# Reading a nanobody interface on a FeoA-like domain

The starting design is a 125-residue nanobody modelled against a ferrous iron transporter FeoA-like domain-containing protein from Sphingomonadales. Nothing here is measured: every structure and every effect on binding is a prediction.

Target: MTLDTFSPNIAAIIDGINWHNLKENEAHRLRSFGFEEGASIYVRHRGILFWRDPIVVQIGRMTIALRAKTARHIMLRPAENQDIGHG

Starting nanobody: DVQLVESGGGSVQAGGSLRLSCAASGKTSGLFAMGWFRQAPGKEREGVAAGVTGYGMTYYADSVKGRFTVSLDNAENTVYLQMNSLKPEDTALYYCAAGLLYPTPSGKLKPETYWGQGTQVTVSS

Here is the predicted structure of the unmutated complex.
């Protein structure tokens, strides 16, 4: 399941990232925020003012916003008990 | 609560320009986005443009792309709409909107939307 469609308020783990589909500046930004396979992530909200994106996520202690066109290249799985570390 | 103060509306001939502004005040700690909506007589309100605070993301209705530019001043909690190449069909009451995301005790974010009173834009041929 991709980040752009993942349900808010469910703890998740990054299951993979299609790096080759991302522009270089987008990929650099994601790496700097700690996006990588196995990282804990949490979708906090999707959309604002009736627009369908951004997707607001928490990764580590940061809250950031992503476009749906970026988020669709990030695969998530729901966190299991041993995966839960951050909310 | 959040108060929105709009300015810059008025009458202009087709092809002209106007610049709208809207400042948010009050409990703005959860301010996440600001934008502009419009409603012409007999039509439903539609989104025109919006920006996300701190992220440089902007959104436009197809009918205004290339003519309108939305910008945010995050320090002043103010959104602007530069409207160029205005057409009679742009005539409408333009509303400022602010989108806020509040933390709740459960940890979920609660979205809220606040609206301005609206400012009239009239474009004559």
């Amino acid at each position: 399941m991709t980040l752009d469609t993942f349900s808010p308020n469910i703890a998740a783990i990054i299951d993979g990232i299609n790096w080759h589909n991302l522009k270089e500046n987008e990929a650099h930004r994601l790496r700097s925020f700690g996006f990588e396979e196995g990282a804990s992530i949490y979708v906090r909200h999707r959309g604002i003012l009736f627009w369908r994106d951004p997707i607001v996520v928490q990764i580590g202690r940061m809250t950031i916003a992503l476009r749906a066109k970026t988020a669709r290249h990030i695969m998530l799985r729901p966190a299991e008990n041993q995966d839960i570390g951050h909310g | 609560d959040v108060q929105l103060v709009e300015s810059g509306g008025g009458s202009v001939q087709a092809g002209g320009s106007l610049r709208l502004s809207c400042a948010a005040s009050g409990k703005t700690s959860g301010l996440f986005a600001m934008g502009w909506f419009r409603q012409a007589p007999g039509k439903e309100r539609e989104g025109v443009a919006a920006g996300v605070t701190g992220y440089g993301m902007t959104y436009y209705a197809d009918s205004v792309k290339g003519r309108f530019t939305v910008s945010l001043d995050n320090a002043e909690n103010t959104v602007y709409l530069q409207m160029n190449s205005l057409k009679p069909e742009d005539t409408a009451l333009y509303y400022c909107a602010a989108g806020l995301l509040y933390p709740t005790p459960s940890g979920k974010l609660k979205p809220e939307t606040y609206w301005g009173q609206g400012t009239q834009v009239t474009v004559s041929s």

Numbering runs sequentially along each chain, with no antibody scheme. The binder's Phe32 and Ala33 in CDR1, with framework Phe37 and Trp115, sit against a hydrophobic target loop containing Ile48, Leu49 and Phe50. CDR2 covers target Trp51, Asp53, Pro54 and the stretch from Thr63 to Arg67, while CDR3 reaches target Asn9, Arg44 and His45.

All substitutions are in the binder. Each variant is compared with the parent sequence, meaning the best design so far.

## Variant 1

Does Gly107Gln+Leu109Thr hurt or help predicted binding?

Result: It hurts, and the parent stays. In CDR3, the Gly107 backbone hydrogen-bonds to target Arg44 and Leu109 packs against the same residue. Gln107 holds no steady contact, and the shorter Thr109 only grazes the target. A weakened grip on Arg44 is a plausible cause.

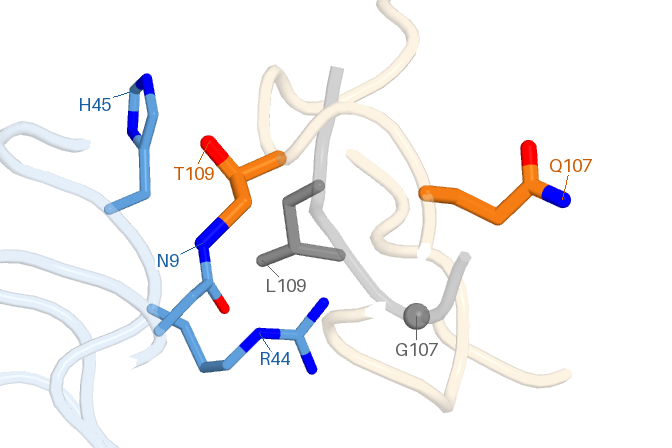
Gly107Gln+Leu109Thr near target Asn9, Arg44 and His45, with old side chains gray, new ones orange and target residues blue. Only one of the repeated predictions is pictured each time, with dashes for its possible hydrogen bonds; the text goes by what most predictions agree on, which may be fewer bonds.

## Variant 2

In the model, does Gly99His tighten or loosen the complex?

Result: Neither to any clear degree, so the parent stays. Gly99 in CDR3 hardly reaches target Ile48 and Leu49, whereas histidine packs on both and hydrogen-bonds to the Leu49 backbone. However, binder Ala33 loses target Leu49 and binder Trp115 loses target Phe50, which may cancel the gain.

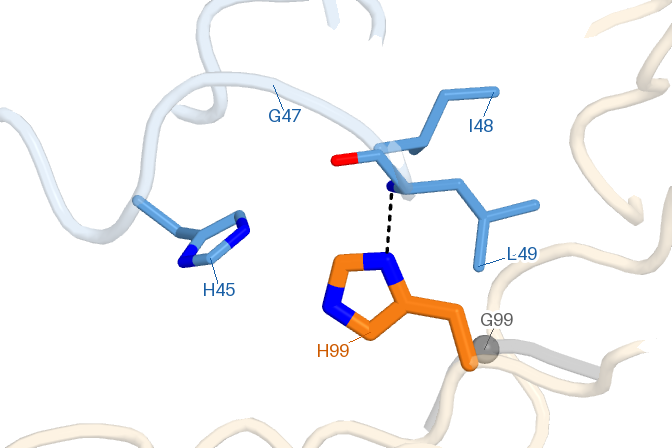
Gly99His beside target His45, Ile48 and Leu49.

## Variant 3

Suppose Phe32Tyr+Leu101Met is introduced. What happens to predicted binding?

Result: It decreases, and the parent stays. Phe32 originally rests on target Ile48, Pro54 and Val56, and Leu101 in CDR3 on target His45. A hydroxyl might sit poorly in that nonpolar patch, but the variant's pose is too uncertain to show new contacts.

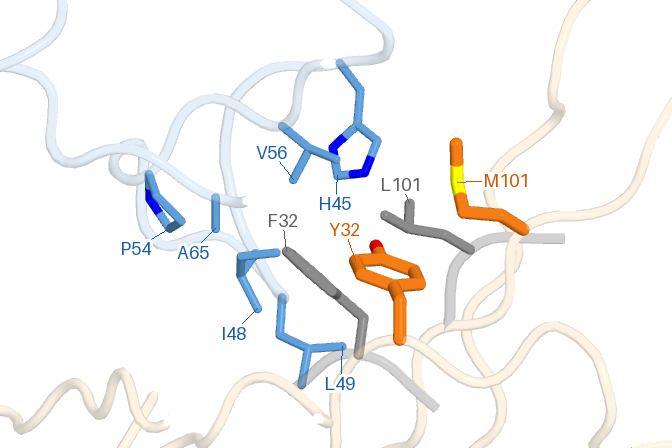
Phe32Tyr+Leu101Met with target His45, Ile48, Pro54 and Val56.

## Variant 4

What does Phe32Ile do to predicted target engagement?

Result: Engagement is probably weaker, so the parent stays. The smaller isoleucine keeps target Ile48 and Val56 but loses Pro54, as does binder Val52. Binder Tyr55 trades its hydrogen bond with target Thr63 for one with Arg29, Leu101 gains target Val56, and Lys108 leaves target Asn9. The rearrangement apparently costs more than it returns.

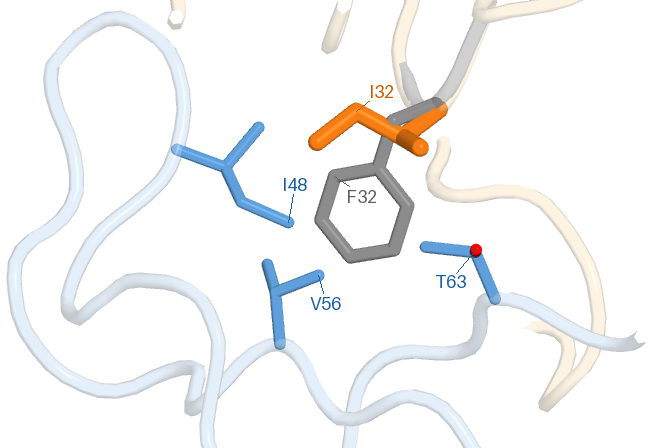
Phe32Ile near target Ile48, Val56 and Thr63, with the old binder laid onto the new pose.

## Variant 5

Is Gly30Ser+Phe32Ile+Lys110Val expected to hurt or help binding?

Result: It is expected to help, and becomes the parent. Ile32 packs only on target Ile48, while binder Tyr55 and Leu101 pick up target Arg29 and Val56, respectively. Since Phe32Ile alone fares worse, the benefit presumably needs Ser30 in CDR1, Val110 in CDR3, or both. Neither position touches the target steadily before or after, so the contacts leave the gain unexplained.

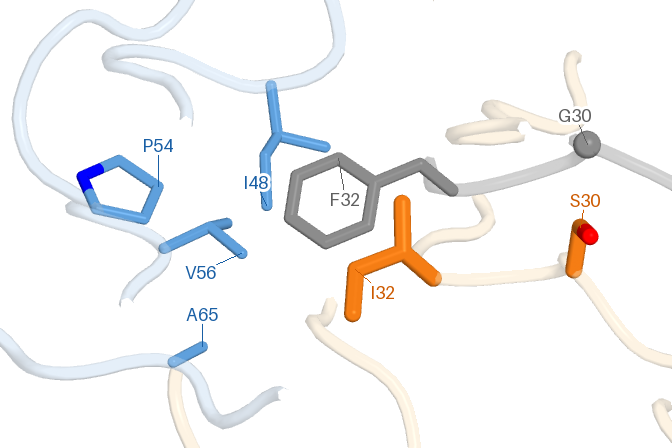
Gly30Ser and Phe32Ile with target Ile48, Pro54 and Val56.

## Variant 6

Does Ala33Trp+Gly99Met make the modelled complex tighter or looser?

Result: Looser, and the parent stays. Ala33 fits against target Ile48 and Leu49, but tryptophan keeps only Ile48. Met99 reaches target His45, which glycine does not. Binder Ile32 and Val52 both lose target Ile48, suggesting that the added bulk displaces neighbours, despite some new CDR2 contacts.

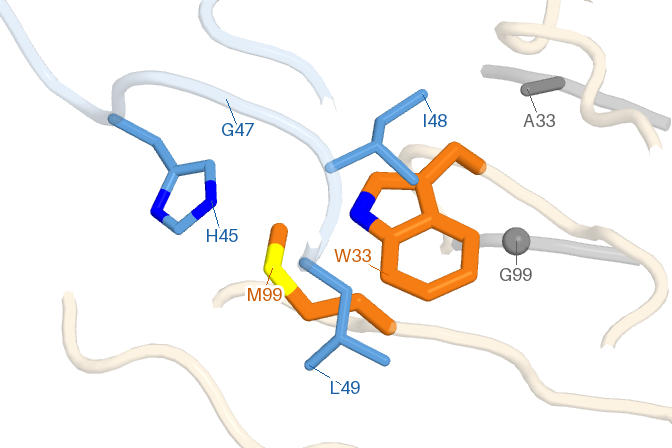
Ala33Trp+Gly99Met beside target His45, Ile48 and Leu49.

## Variant 7

With Ala50Glu in place, what happens to predicted binding?

Result: It falls, and the parent stays. Binder Ala50 in CDR2 packs on target Trp51. Glutamate keeps that contact and adds packing and backbone hydrogen bonds with target Leu49 and Phe50, but binder Tyr59 loses a hydrogen bond to target Asp53. Burying a charge among hydrophobic residues probably costs more than the new bonds repay.

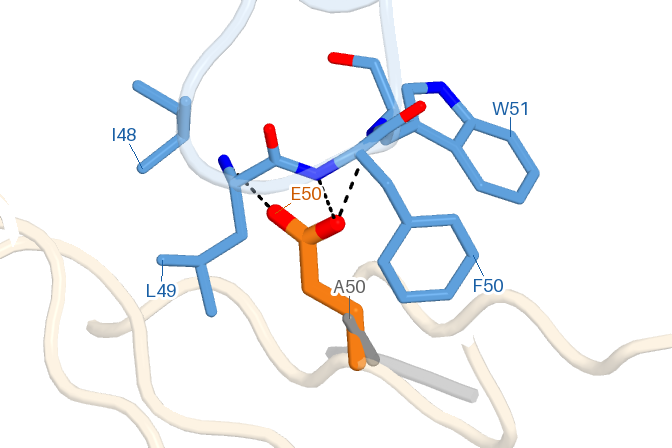
Ala50Glu against target Leu49, Phe50 and Trp51.

## Variant 8

What consequence does Gly107Ser+Leu109Pro have for modelled engagement?

Result: Engagement is probably much weaker, and the parent stays. Both original residues hold target Arg44. Removing glycine and adding proline each restrict the backbone, which could distort CDR3, though the variant has no reliable pose to confirm this.

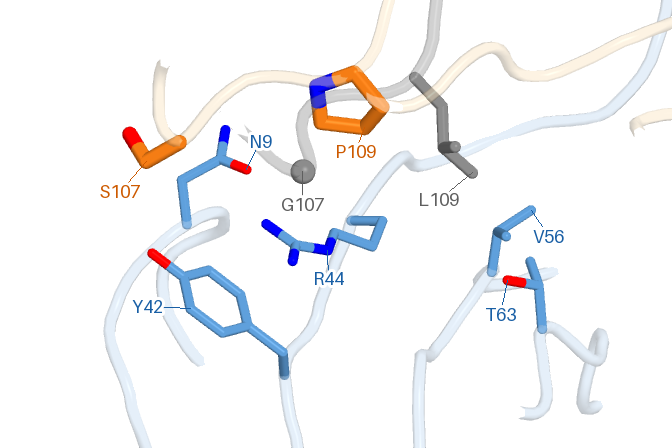
Gly107Ser+Leu109Pro near target Asn9, Tyr42 and Arg44.

## Variant 9

Does Gly99His hurt or help the current parent's predicted binding?

Result: It helps, and is carried forward. Histidine again replaces a glancing contact with packing on target Ile48 and Leu49 and a bond to the Leu49 backbone. This time CDR2 also gains: Val52 and Met57 pack on target Pro54, and Tyr55 bonds to the target Ala65 backbone. Those additions may explain the difference from variant 2, even though binder Ala33 loses target Leu49 and Val52 loses target Ile48.

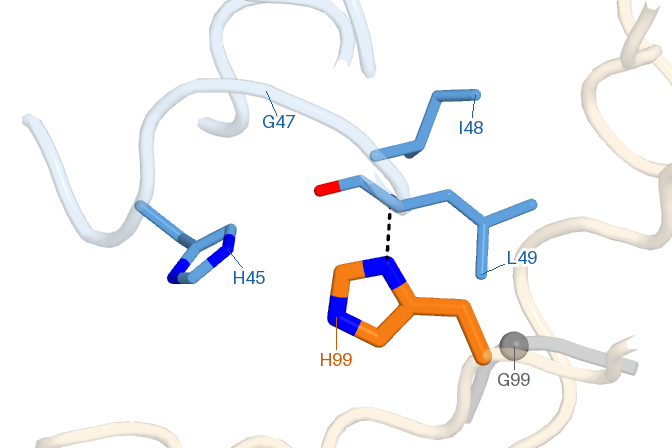
Gly99His with target His45, Ile48 and Leu49.

## Variant 10

In the model, does Gly56Asp+His99Tyr tighten or loosen the complex?

Result: It tightens the complex and becomes the parent. Tyr99 gives up histidine's bond to the target Leu49 backbone, keeps the packing on Ile48 and Leu49, and both packs on and hydrogen-bonds to target His45. Asp56 in CDR2, like glycine, only brushes target Arg67. The contacts point toward tyrosine's longer reach, but this pair does not separate the two effects.

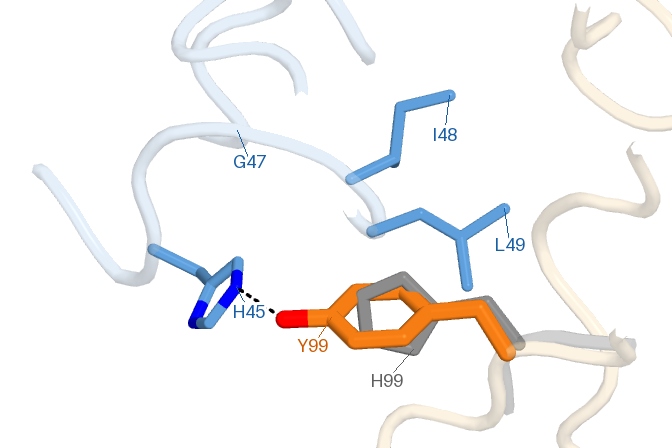
His99Tyr among target His45, Ile48 and Leu49.

## Variant 11

Suppose Ala98Val+Tyr102Lys is introduced. What happens to predicted binding?

Result: It decreases, and the parent stays. Neither CDR3 position has a lasting target contact before or after, so the interface offers no explanation. An effect on the loop's own shape is possible.

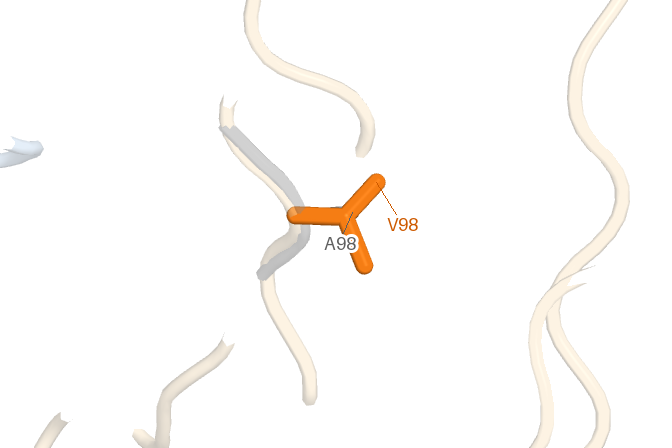
Ala98Val, with no target residue close enough to be drawn.

## Variant 12

How is Ala98Val+Tyr99His+Thr113Arg predicted to affect engagement?

Result: Engagement is probably much weaker, and the parent stays. His99 recovers the bond to the target Leu49 backbone but loses target His45. Val98 and Arg113 in CDR3 only skim target Leu49, and framework Phe37 loses it. New contacts from binder Ile32, Tyr55 and Tyr59 apparently cannot compensate.

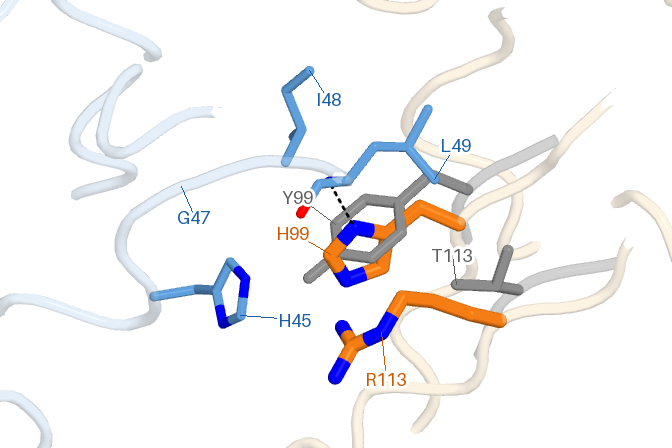
Tyr99His and Thr113Arg near target His45, Ile48 and Leu49.

## Variant 13

Does Asp56Asn+Thr58Val+Tyr99Asn hurt or help computed binding?

Result: It hurts badly, and the parent stays. The short Asn99 packs on and bonds to target Leu49 but reaches neither His45 nor Ile48. In CDR2, Asn56 drifts from target Arg67 while the Val58 backbone bonds to it. Binder Gly107 and Pro111 also release target Arg44 and His45, suggesting a broader loosening of CDR3.

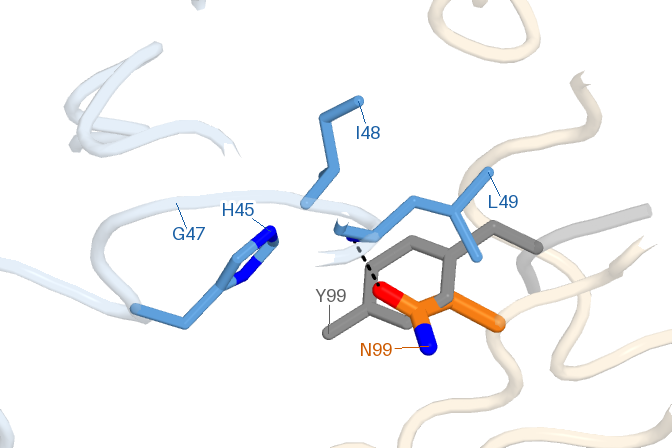
Tyr99Asn beside target His45, Ile48 and Leu49.

## Variant 14

Does Tyr59Phe+Tyr99Thr+Gly107Glu tighten or loosen the modelled complex?

Result: It loosens it greatly, and the parent stays. Phe59 preserves the ring packing in CDR2 but, lacking a hydroxyl, drops both hydrogen bonds to target Asp53. Thr99 scarcely reaches target Leu49, and Glu107 loses the backbone bond to target Arg44 without forming a salt bridge. Three anchors weaken together, so none can be singled out.

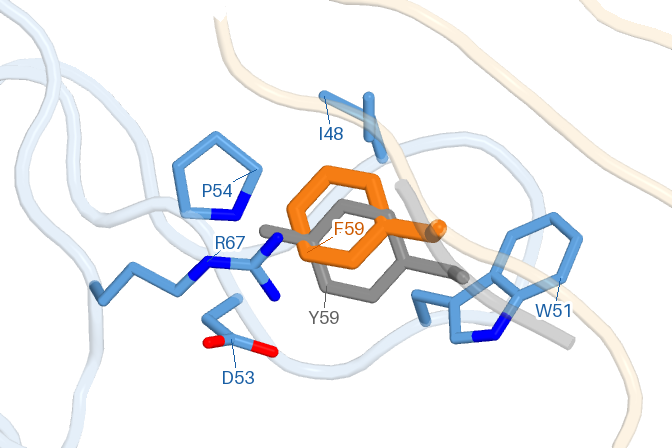
Tyr59Phe against target Trp51, Asp53, Pro54 and Arg67.

## Variant 15

If Ile32Met+Tyr55Phe+Lys108Glu is introduced, what happens to predicted binding?

Result: It drops, and the parent stays. Met32 firms up a marginal contact with target Val56. Phe55 loses tyrosine's hydrogen bond to the target Ala65 backbone and shifts onto target Phe33 and Ile64. Glu108 loses lysine's packing on target Asn9, and binder Tyr59 loses its bond to the target Asp53 backbone. The missing polar contacts may outweigh the new packing.

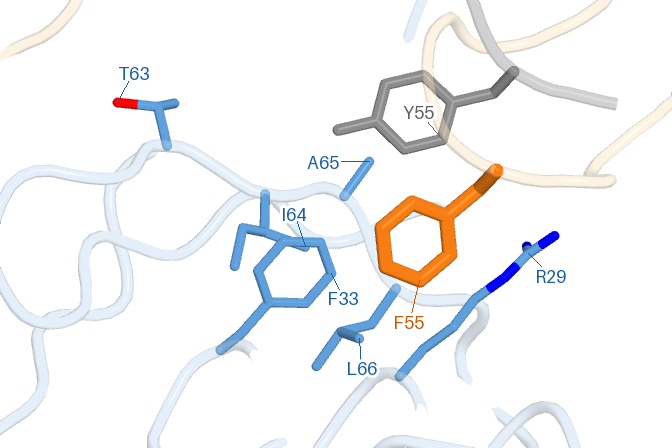
Tyr55Phe near target Phe33, Ile64 and Ala65.

## Variant 16

What would Tyr55Phe+Leu101Thr+Pro111Val do to predicted engagement?

Result: Engagement is probably far weaker, and the parent stays. Tyr55 originally bonds to target Ala65, while Leu101 and Pro111 both pack on target His45. Disturbing both sites could explain the loss, but the model cannot place this variant with confidence.

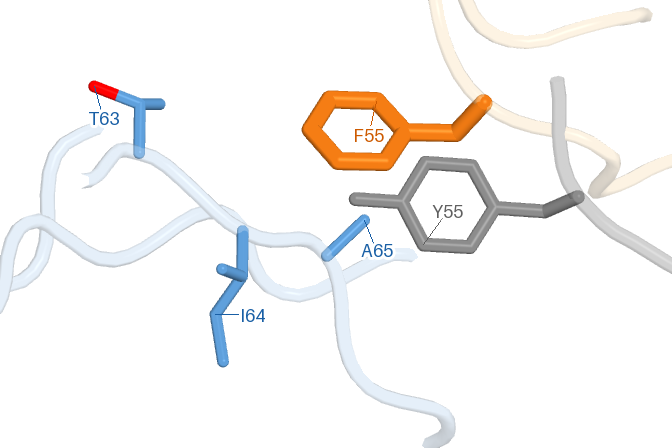
Tyr55Phe with target Thr63, Ile64 and Ala65.

## Variant 17

Does Tyr99His alone hurt or help predicted binding?

Result: It hurts, and the parent stays. Histidine still packs on target Ile48 and Leu49 and bonds to the Leu49 backbone, but both the packing and the hydrogen bond with target His45 disappear. This isolates the preference for tyrosine and suggests that reaching His45 is its advantage.

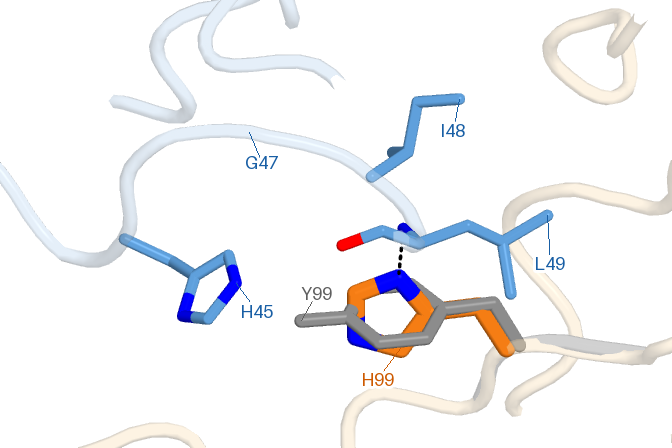
Tyr99His beside target His45, Ile48 and Leu49.

## Variant 18

In the model, does Tyr99His+Thr113Arg tighten or loosen the complex?

Result: It loosens it, and the parent stays. His99 again misses target His45, while Arg113, like threonine, just brushes target Leu49. Binder Ile32 gains target Ile48, but Phe37 loses target Leu49. Variant 12 differs only by Ala98Val and falls further, which implicates that valine.

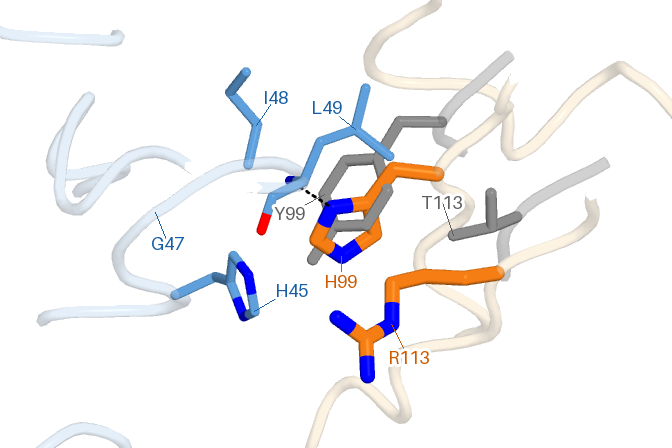
Tyr99His+Thr113Arg near target His45, Ile48 and Leu49.

## Variant 19

With Tyr102Lys alone, what happens to predicted binding?

Result: It stays about the same, and the parent is kept. Neither side chain touches the target steadily, and binder Tyr55's added contact with target Arg29 brings no clear benefit. The loss in variant 11 therefore probably comes from Ala98Val, alone or in combination.

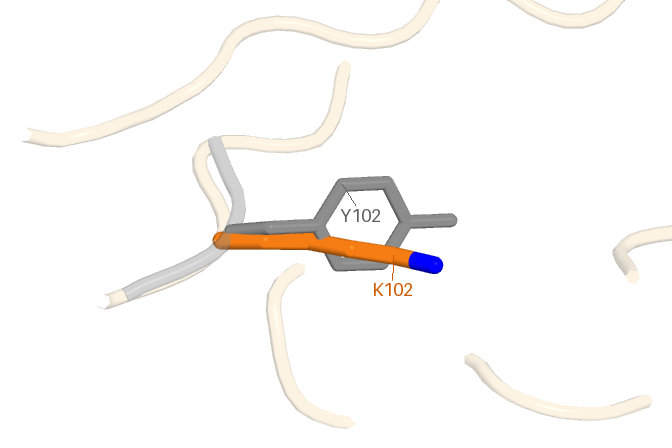
Tyr102Lys, with no target residue near enough to be drawn.

## The best design and what the target favors

Variant 10 is the best overall, carrying Gly30Ser+Phe32Ile+Gly56Asp+Gly99Tyr+Lys110Val. It is predicted to bind far better than the starting design, and its interface is modelled with confidence.

Final nanobody: DVQLVESGGGSVQAGGSLRLSCAASGKTSSLIAMGWFRQAPGKEREGVAAGVTGYDMTYYADSVKGRFTVSLDNAENTVYLQMNSLKPEDTALYYCAAYLLYPTPSGKLVPETYWGQGTQVTVSS

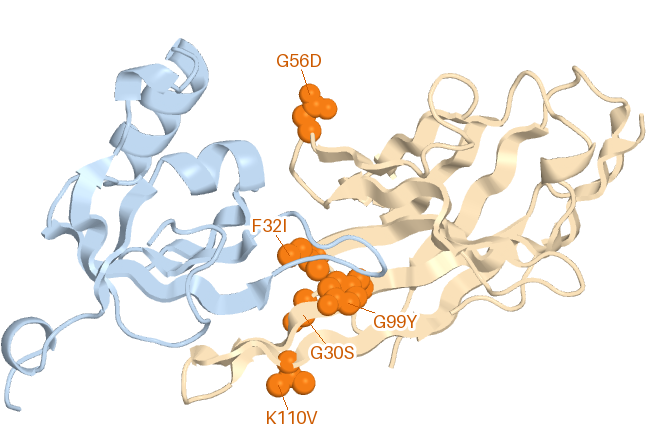
The final complex, with the target pale blue, the binder pale orange and side chains that differ from the start as orange spheres.

The predictions favor a long aromatic side chain with a polar tip at binder position 99, where tyrosine links target His45 to Ile48 and Leu49. Around that hydrophobic target loop, they favor nonpolar residues: binder Phe37 on target Leu49 and Phe50, and small alanines at binder positions 33 and 50.

In CDR2, the favored design uses Tyr55 and Tyr59 to hydrogen-bond with target Ala65 and Asp53, while Val52 and Met57 pack on target Pro54. In CDR3, Leu101 and Pro111 cover target His45, Gly107 and Leu109 hold target Arg44, and Lys108 meets target Asn9. The substitutions tried at these positions all come in groups, so each residue's importance is less certain.

The predictions argue against a charge at binder position 50, shorter replacements for Tyr99 and, more tentatively, extra bulk at 33 or 98, loss of the CDR2 tyrosine hydroxyls, and changes to Gly107 or Leu109. They favor an added contact when the surrounding interface can keep its hold.